# A two-helix minibinder against a pentatricopeptide repeat protein

The starting design was a 64-residue minibinder whose two helices lay against a mostly helical surface of its target, a pentatricopeptide repeat-containing protein from flowering plants (Mesangiospermae).

Target sequence: MDECEKIFSRMSDRKDDLSWNSMISGYRHNNLWYKAMVLGLFMIQRGQRLDHFTFVTVLCACASVATLERGMELHASALRARLESNVLVGGALVAMYSQCRRIDFALRVFDMMPKRNVYSWNSMISGYARHGYGEKALRLFSRMVQSGQRLDHICQCS

Starting design: MSEKEEEIRNAEKQFREVARVFAEYLERLAEESGDGGEEVRKAKREAKEYMELKKEYIEELRRA

The predicted pose of the binder on its target:
Amino acid sequence: MDECEKIFSRMSDRKDDLSWNSMISGYRHNNLWYKAMVLGLFMIQRGQRLDHFTFVTVLCACASVATLERGMELHASALRARLESNVLVGGALVAMYSQCRRIDFALRVFDMMPKRNVYSWNSMISGYARHGYGEKALRLFSRMVQSGQRLDHICQCS
Amino acid sequence: MSEKEEEIRNAEKQFREVARVFAEYLERLAEESGDGGEEVRKAKREAKEYMELKKEYIEELRRA
């Protein structure tokens, strides 16, 4: 948190929301997931608005660190920002809860999404497989095929 | 390790995890329902289809 306070001080002098998003994106591109997560949470706690791409980056960072408490805070923030219907944010929430070993929370998010992409389907299927639920993973794949989802690319969040 | 190389490693790890879990499930299903049952044949087809899609994704990552 001391590092975040120093970053916040420098950013306050610039007074530019794009600088926050750019720094978080830079941390992600350099595989500094913990720093991306911490800065993102810090900005949210300070009332800063994150765009949905930055929110996805912070959620993916949270999934990589596998911290359920931080992930639940991000989920609540996404709800307050009315981002829960965004297919990219929803997919990132599914992946985050799956990596935090709360496949039940992941499924709840997944079922409430108005639209799903290949990433959200694969996140659920891989999550079930990681937990040893082969039957549920195959049944979910059957749902994916029946839904008409294109199957030519399966993308994953690292 | 580059971001691409790490993505490939993670995808390969997931491929092995899913393959093992599917194989275990299919074995149990065959023991319970008989190896030639319609349920077993359907499950085998779906598992194979999914694994082929993941394999294609990994190959595309390597080519990029």

On binder helix 1, V18, V21, F22 and Y25 covered the target from A129 to L138, and E3 formed a salt bridge with target R28. On helix 2, Y50 hydrogen-bonded to target N122 and rested against target I125 and F141. Binder E49 and L53 also met F141, E46 hydrogen-bonded to target S142, and Y57 lay on target I154.

All structures and effects on binding described here came from computer prediction, and none was measured in a laboratory. Each mutant was made from, and compared with, the best design so far, called the incumbent.

## The rim and the surface around target N122 and F141

The E7D mutant was predicted to bind less strongly than the starting design. Binder E7 had only grazed target Q156, so its contacts did not explain why a shorter acid mattered. The mutant could not be placed reliably on the target.

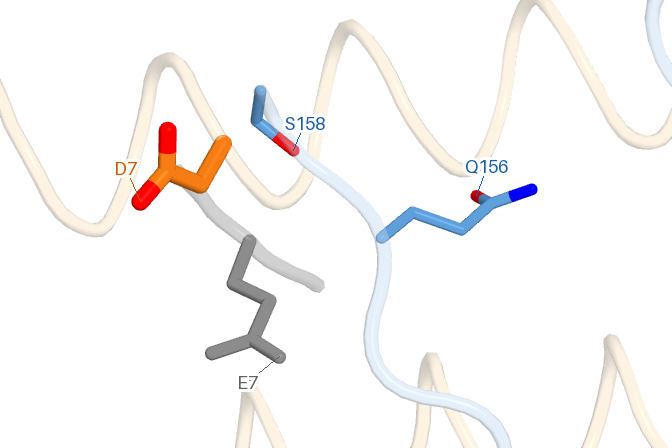
E7D near target Q156 and S158, with the old side chain in gray, the new one in orange and target residues in blue. Here and below, any dashes link polar atoms that lie close in one sampled model; the discussion ignores those that don't recur across predictions.

E7R, N10G, Y25N and Y50R, when placed in the incumbent, shifted predicted binding very unfavorably. No dependable pose emerged. Losing the tyrosines that covered target L138 and F141 was a likely cause, though glycine could also have weakened helix 1.

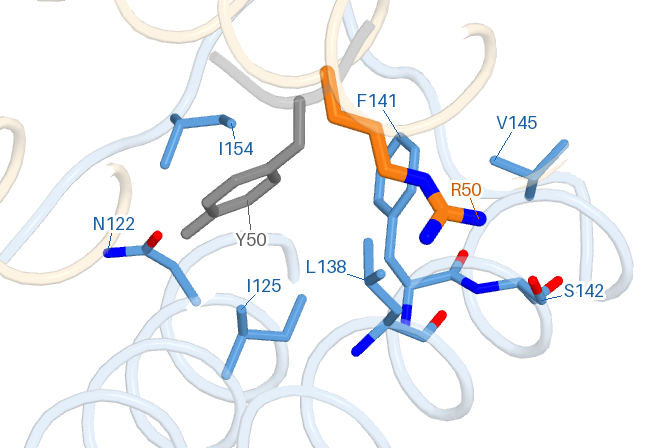
Y50R laid onto the incumbent's pose, near target N122, I125 and F141.

Benchmarked against the incumbent, the E7R, E49K and K54N mutant ranked lower for predicted binding. Binder E49 had leaned on target F141, and K54 had just reached target S126. With the new pose uncertain, the charge reversals could not be separated from the loss of lysine.

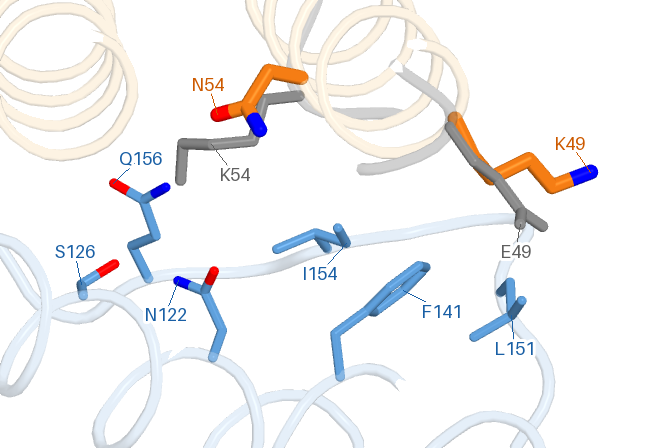
E49K and K54N laid onto the incumbent's pose, near target N122, S126 and F141.

The computed affinity of the E46I, E49Y and K54L mutant was far below the incumbent's. Isoleucine could not repeat the hydrogen bond from binder E46 to target S142, and the added hydrophobic surface produced no convincing fit.

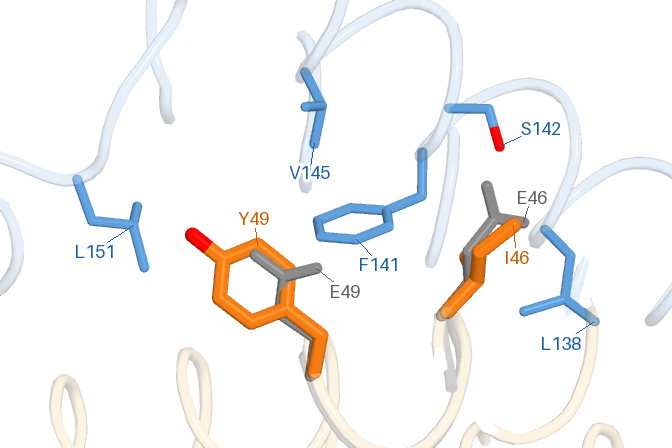
E46I and E49Y beside target L138, F141 and S142.

Next came N10A, E46L and L53I, which gave a looser binder in the prediction. Its placement was unresolved. The bond to target S142 was again unavailable, and branching nearer the backbone at binder position 53 may have spoiled the fit against target F141 and L151.

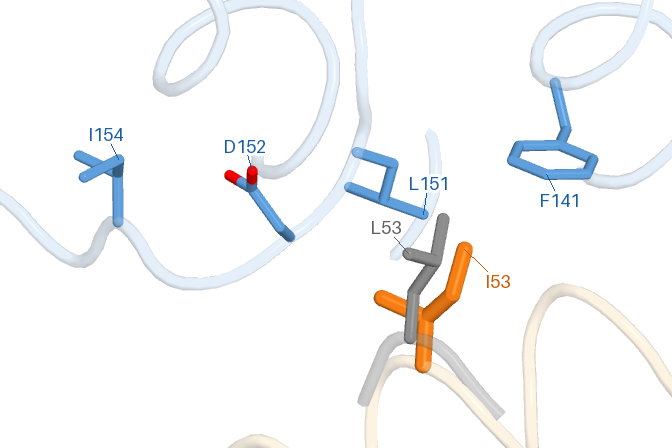
L53I beside target F141, L151 and I154.

The combination of Q14L, E46A, K54F and E60Y seemed to hurt predicted binding badly. Apart from E46, these binder residues had made only glancing contact, with target S126, R130 and D152. Those polar neighbors may have suited greasier side chains poorly, but there was no trustworthy pose to check.

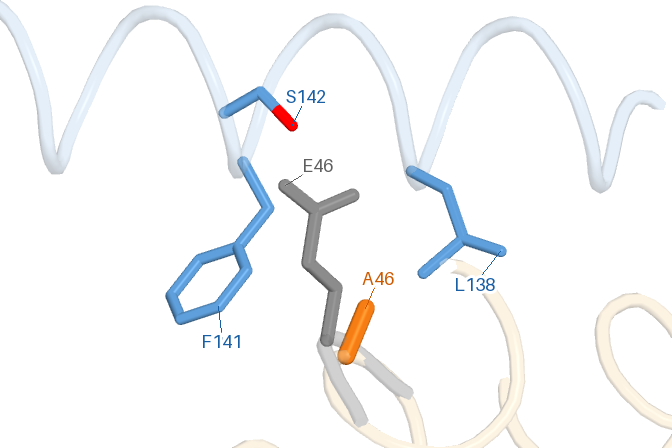
E46A laid onto the incumbent's pose, near target L138, F141 and S142.

The E3Q, Y50H and E60N mutant was expected to bind much less strongly. Glutamine lacked the charge for a salt bridge with target R28, and histidine had less reach than the tyrosine that bonded to target N122. Either might have contributed to the lack of a settled pose.

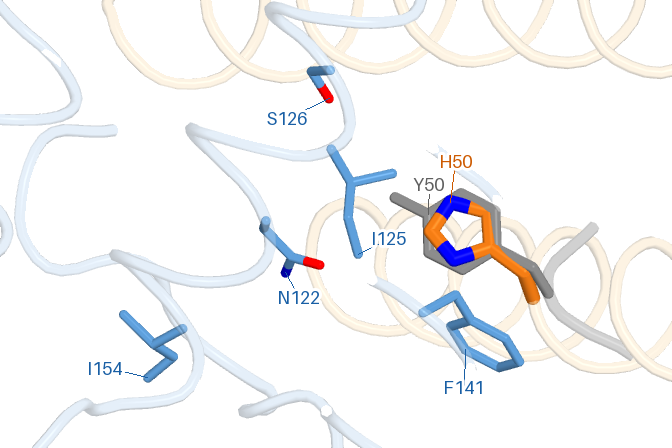
Y50H beside target N122, I125 and F141.

Introducing A11Q, Q14F, E46K and Y50A moved predicted binding sharply downward. The new contacts could not be established. Removing the binder's Y50 ring from target I125 and F141 was a plausible cause, although it was not tested alone.

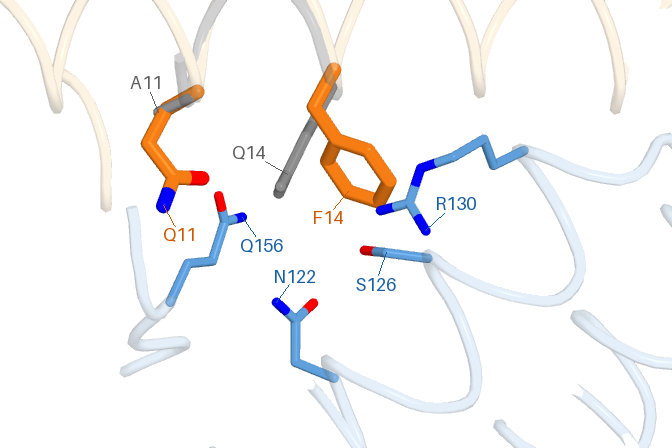
Q14F and A11Q laid onto the incumbent's pose, near target S126, R130 and Q156.

Against the incumbent, the F22G, E49F, Y50Q and L53Q mutant ranked far lower for modelled binding. It stripped hydrophobic side chains from both helices, including F22, which had sat on target G134, A137 and L138. The new phenylalanine evidently did not compensate, and no clear pose remained.

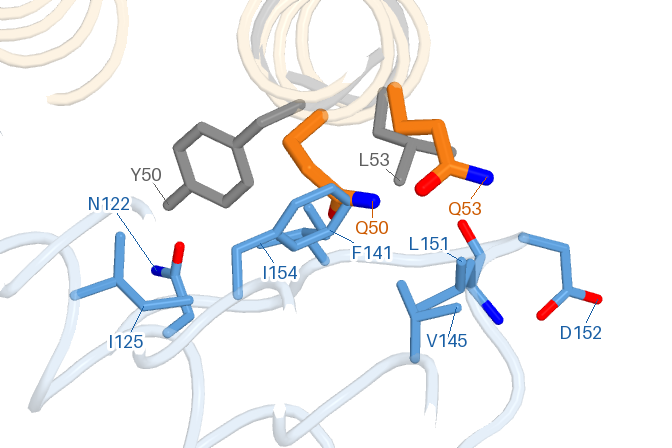
Y50Q and L53Q laid onto the incumbent's pose, near target N122, F141 and L151.

## Beside target S126 and A129

With K54D alone, predicted affinity was much lower than the incumbent's. Binder K54 had merely brushed target S126, yet the mutant had no reliable placement. So light a contact did not explain the size of the loss, which suggested that length or positive charge mattered here.

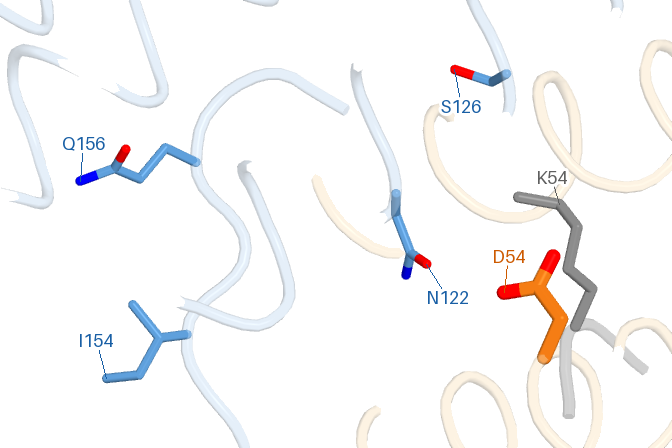
K54D beside target N122 and S126.

V18T was evaluated next, and the result was a tighter predicted binder that became the incumbent. Both valine and threonine packed against target A129, so the contacts offered no clear reason. Threonine kept roughly the same shape while adding a hydroxyl.

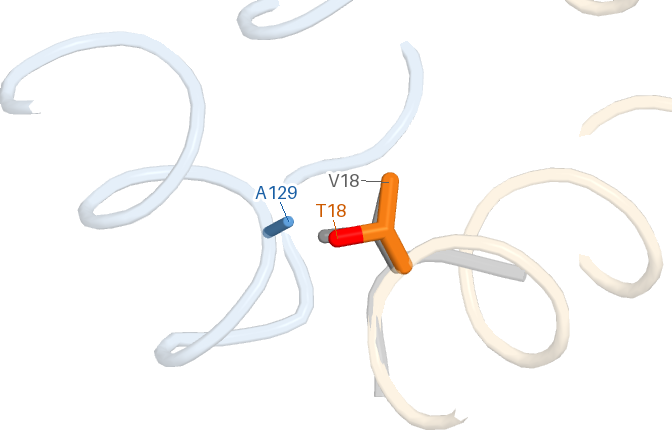
V18T beside target A129.

## The aromatic contacts and the edge at target E135

Together, Y25W, E56R, I58P and E60A appeared to do heavy damage to predicted binding. Binder Y25 had covered target G134, E135 and L138, while E56 and E60 had rested on target H153 and I154. Proline may also have disrupted helix 2, so the poorly defined complex said little about tryptophan itself.

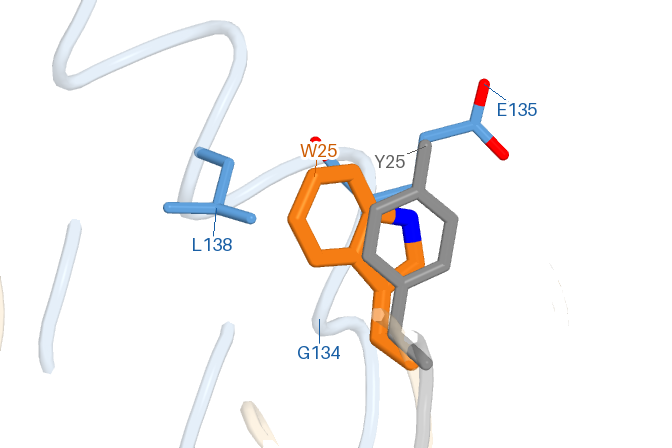
Y25W laid onto the incumbent's pose, near target G134, E135 and L138.

The F22T, Y25N and Y50L mutant was predicted to bind far more weakly. It gave up the rings lying on target L138 and F141, along with the hydroxyl that bonded to target N122. No firm pose was found, probably because the smaller side chains could not fill the same space.

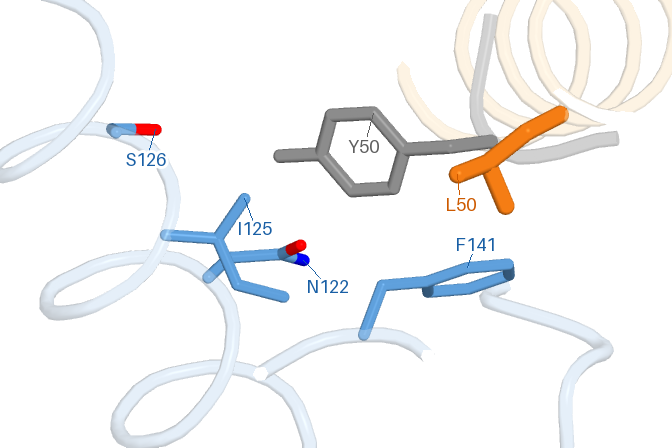
Y50L laid onto the incumbent's pose, near target N122, I125 and F141.

F22L, Y25F and Y50F, when put into the incumbent, shifted computed binding strongly for the worse. All three positions stayed hydrophobic, yet the pose became uncertain. Hydrophobicity alone was apparently insufficient, and the shape of F22 or a tyrosine hydroxyl, such as the one bonded to target N122, may have been needed.

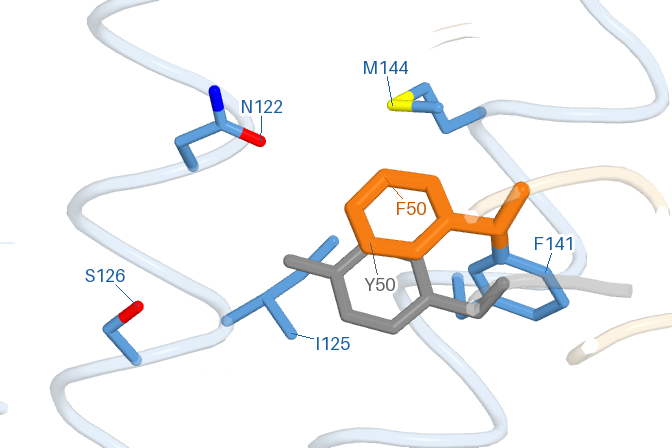
Y50F beside target N122, I125 and F141.

Compared with the incumbent, the binder's R28W mutant ranked far lower for predicted binding. The arginine had only skimmed target E135, and the mutant could not be positioned with confidence. Lost attraction between opposite charges was a possible reason, though the contact itself explained little.

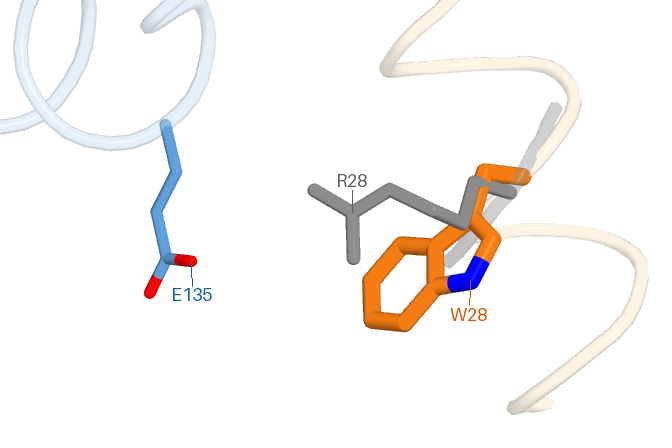
Binder R28W beside target E135.

## The target helix from V118 to R130 and the loop at L151

The predicted affinity of the V21G, L53Y, K54R and E56R mutant was higher than the incumbent's, and all four substitutions were carried forward. Where binder L53 had touched target F141 and L151, Y53 hydrogen-bonded to target N122 and packed against M144. Binder R54 lay along target N122 and turned lysine's faint contact with S126 into a hydrogen bond. G21 gave up most of valine's contact with target A129 and G132, and R56 had no steady partner.

The binder also shifted. Its E17 gained a salt bridge with target R130, and T18 traded packing on target A129 for a hydrogen bond to S126, while F22 left target G134 and E46 left target F141. Glycine may have made room for this movement, but no single substitution could be credited.

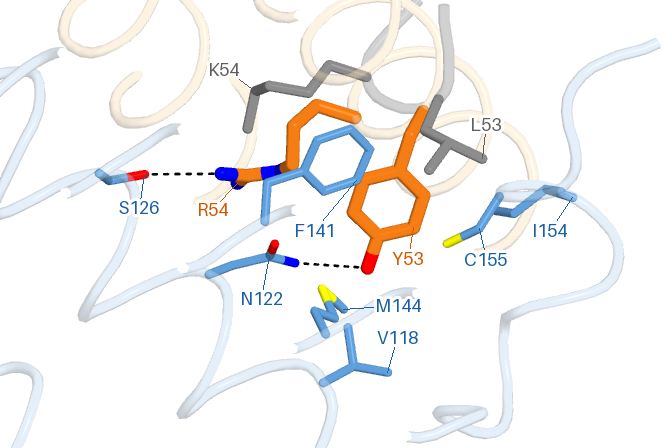
L53Y and K54R beside target N122, S126, F141 and M144.

The next mutant combined Q14E, Y57E and E60Q, and it was modelled as a tighter binder, replacing the incumbent. Binder E14 lay against target S126 as glutamine had. Position 57 went from packing on target V118 and L151 to grazing V118 and N122, and position 60 left target L151 for a light touch on D152. These thinner contacts did not explain the gain, although removing an acid near D152 might have eased repulsion.

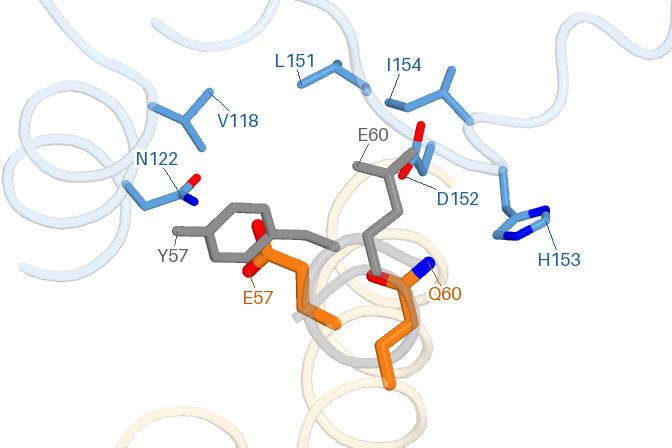
Y57E and E60Q beside target V118, N122, L151 and D152.

The E14D, E46K, E49Q and Y53F substitutions seemed to do almost nothing to predicted binding, and the incumbent stayed. Binder F53 lost the hydrogen bond to target N122 but still packed against M144 and L151, and Q49 remained on target F141. Binder D14 gained a hydrogen bond to target S126 and a salt bridge with R130, while K46 bonded to target S142. Gains and losses may have cancelled.

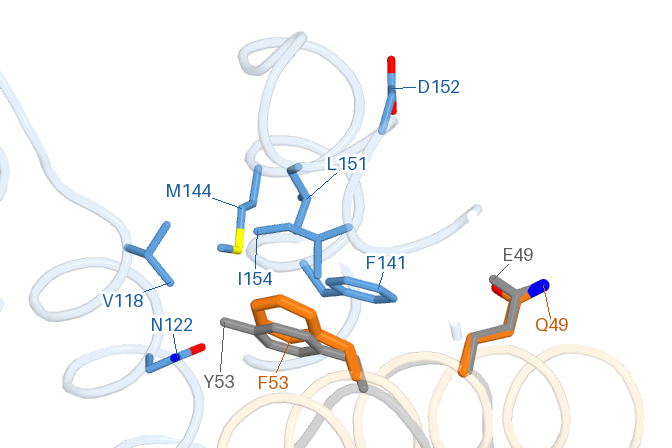
Y53F and E49Q beside target N122, F141, M144 and L151.

The E6K, E17D and G21L mutant was expected to bind much less strongly. Binder position 6 stayed peripheral, but the shorter D17 lost the salt bridge with target R130, and L21 pressed against target A129 and R130. The pose moved, taking away the contacts of binder E14 and T18 with target S126 and the hydrogen bond from binder R28 to the backbone of target G132. Leucine may have wedged helix 1 out of place, though its effect was not separated from that of E17D.

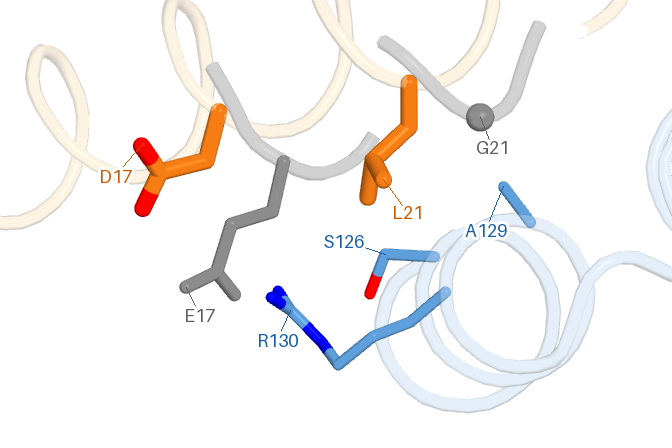
G21L and E17D beside target S126, A129 and R130.

## The whole interface

The best design carried Q14E, V18T, V21G, L53Y, K54R, E56R, Y57E and E60Q. It ranked far above the start for predicted binding and had a confidently modelled interface, in which binder R56 now rested on target H153.

Final design: MSEKEEEIRNAEKEFRETARGFAEYLERLAEESGDGGEEVRKAKREAKEYMEYRKREIEQLRRA

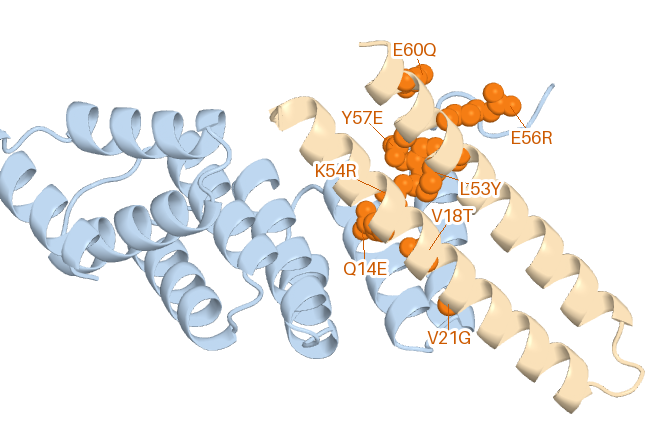
The final complex, with the target in pale blue, the binder in pale orange and side chains that differ from the start as orange spheres.

The predictions favored an aromatic core, with binder F22 and Y25 over the surface around target L138 and Y50 spanning target N122, I125 and F141. Every mutant that altered these rings fared far worse, though always with several substitutions at once. Binder position 53 suited another ring against target M144 and L151, either tyrosine or, in one combination, phenylalanine.

Around this core they favored polar side chains with enough reach: glutamate at binder position 17 for target R130, threonine at 18 and arginine at 54 for target S126, and arginine at 28 for the backbone of target G132. Glycine at 21 suited the final pose, while positions 14, 46 and 49 accepted other polar residues. The clearest things to avoid were aspartate at 54 and tryptophan at 28, each tested alone. The predictions also argued against shrinking the core rings, putting hydrophobic residues at 46 and 54 together, and pairing a bulky residue at 21 with a shorter acid at 17.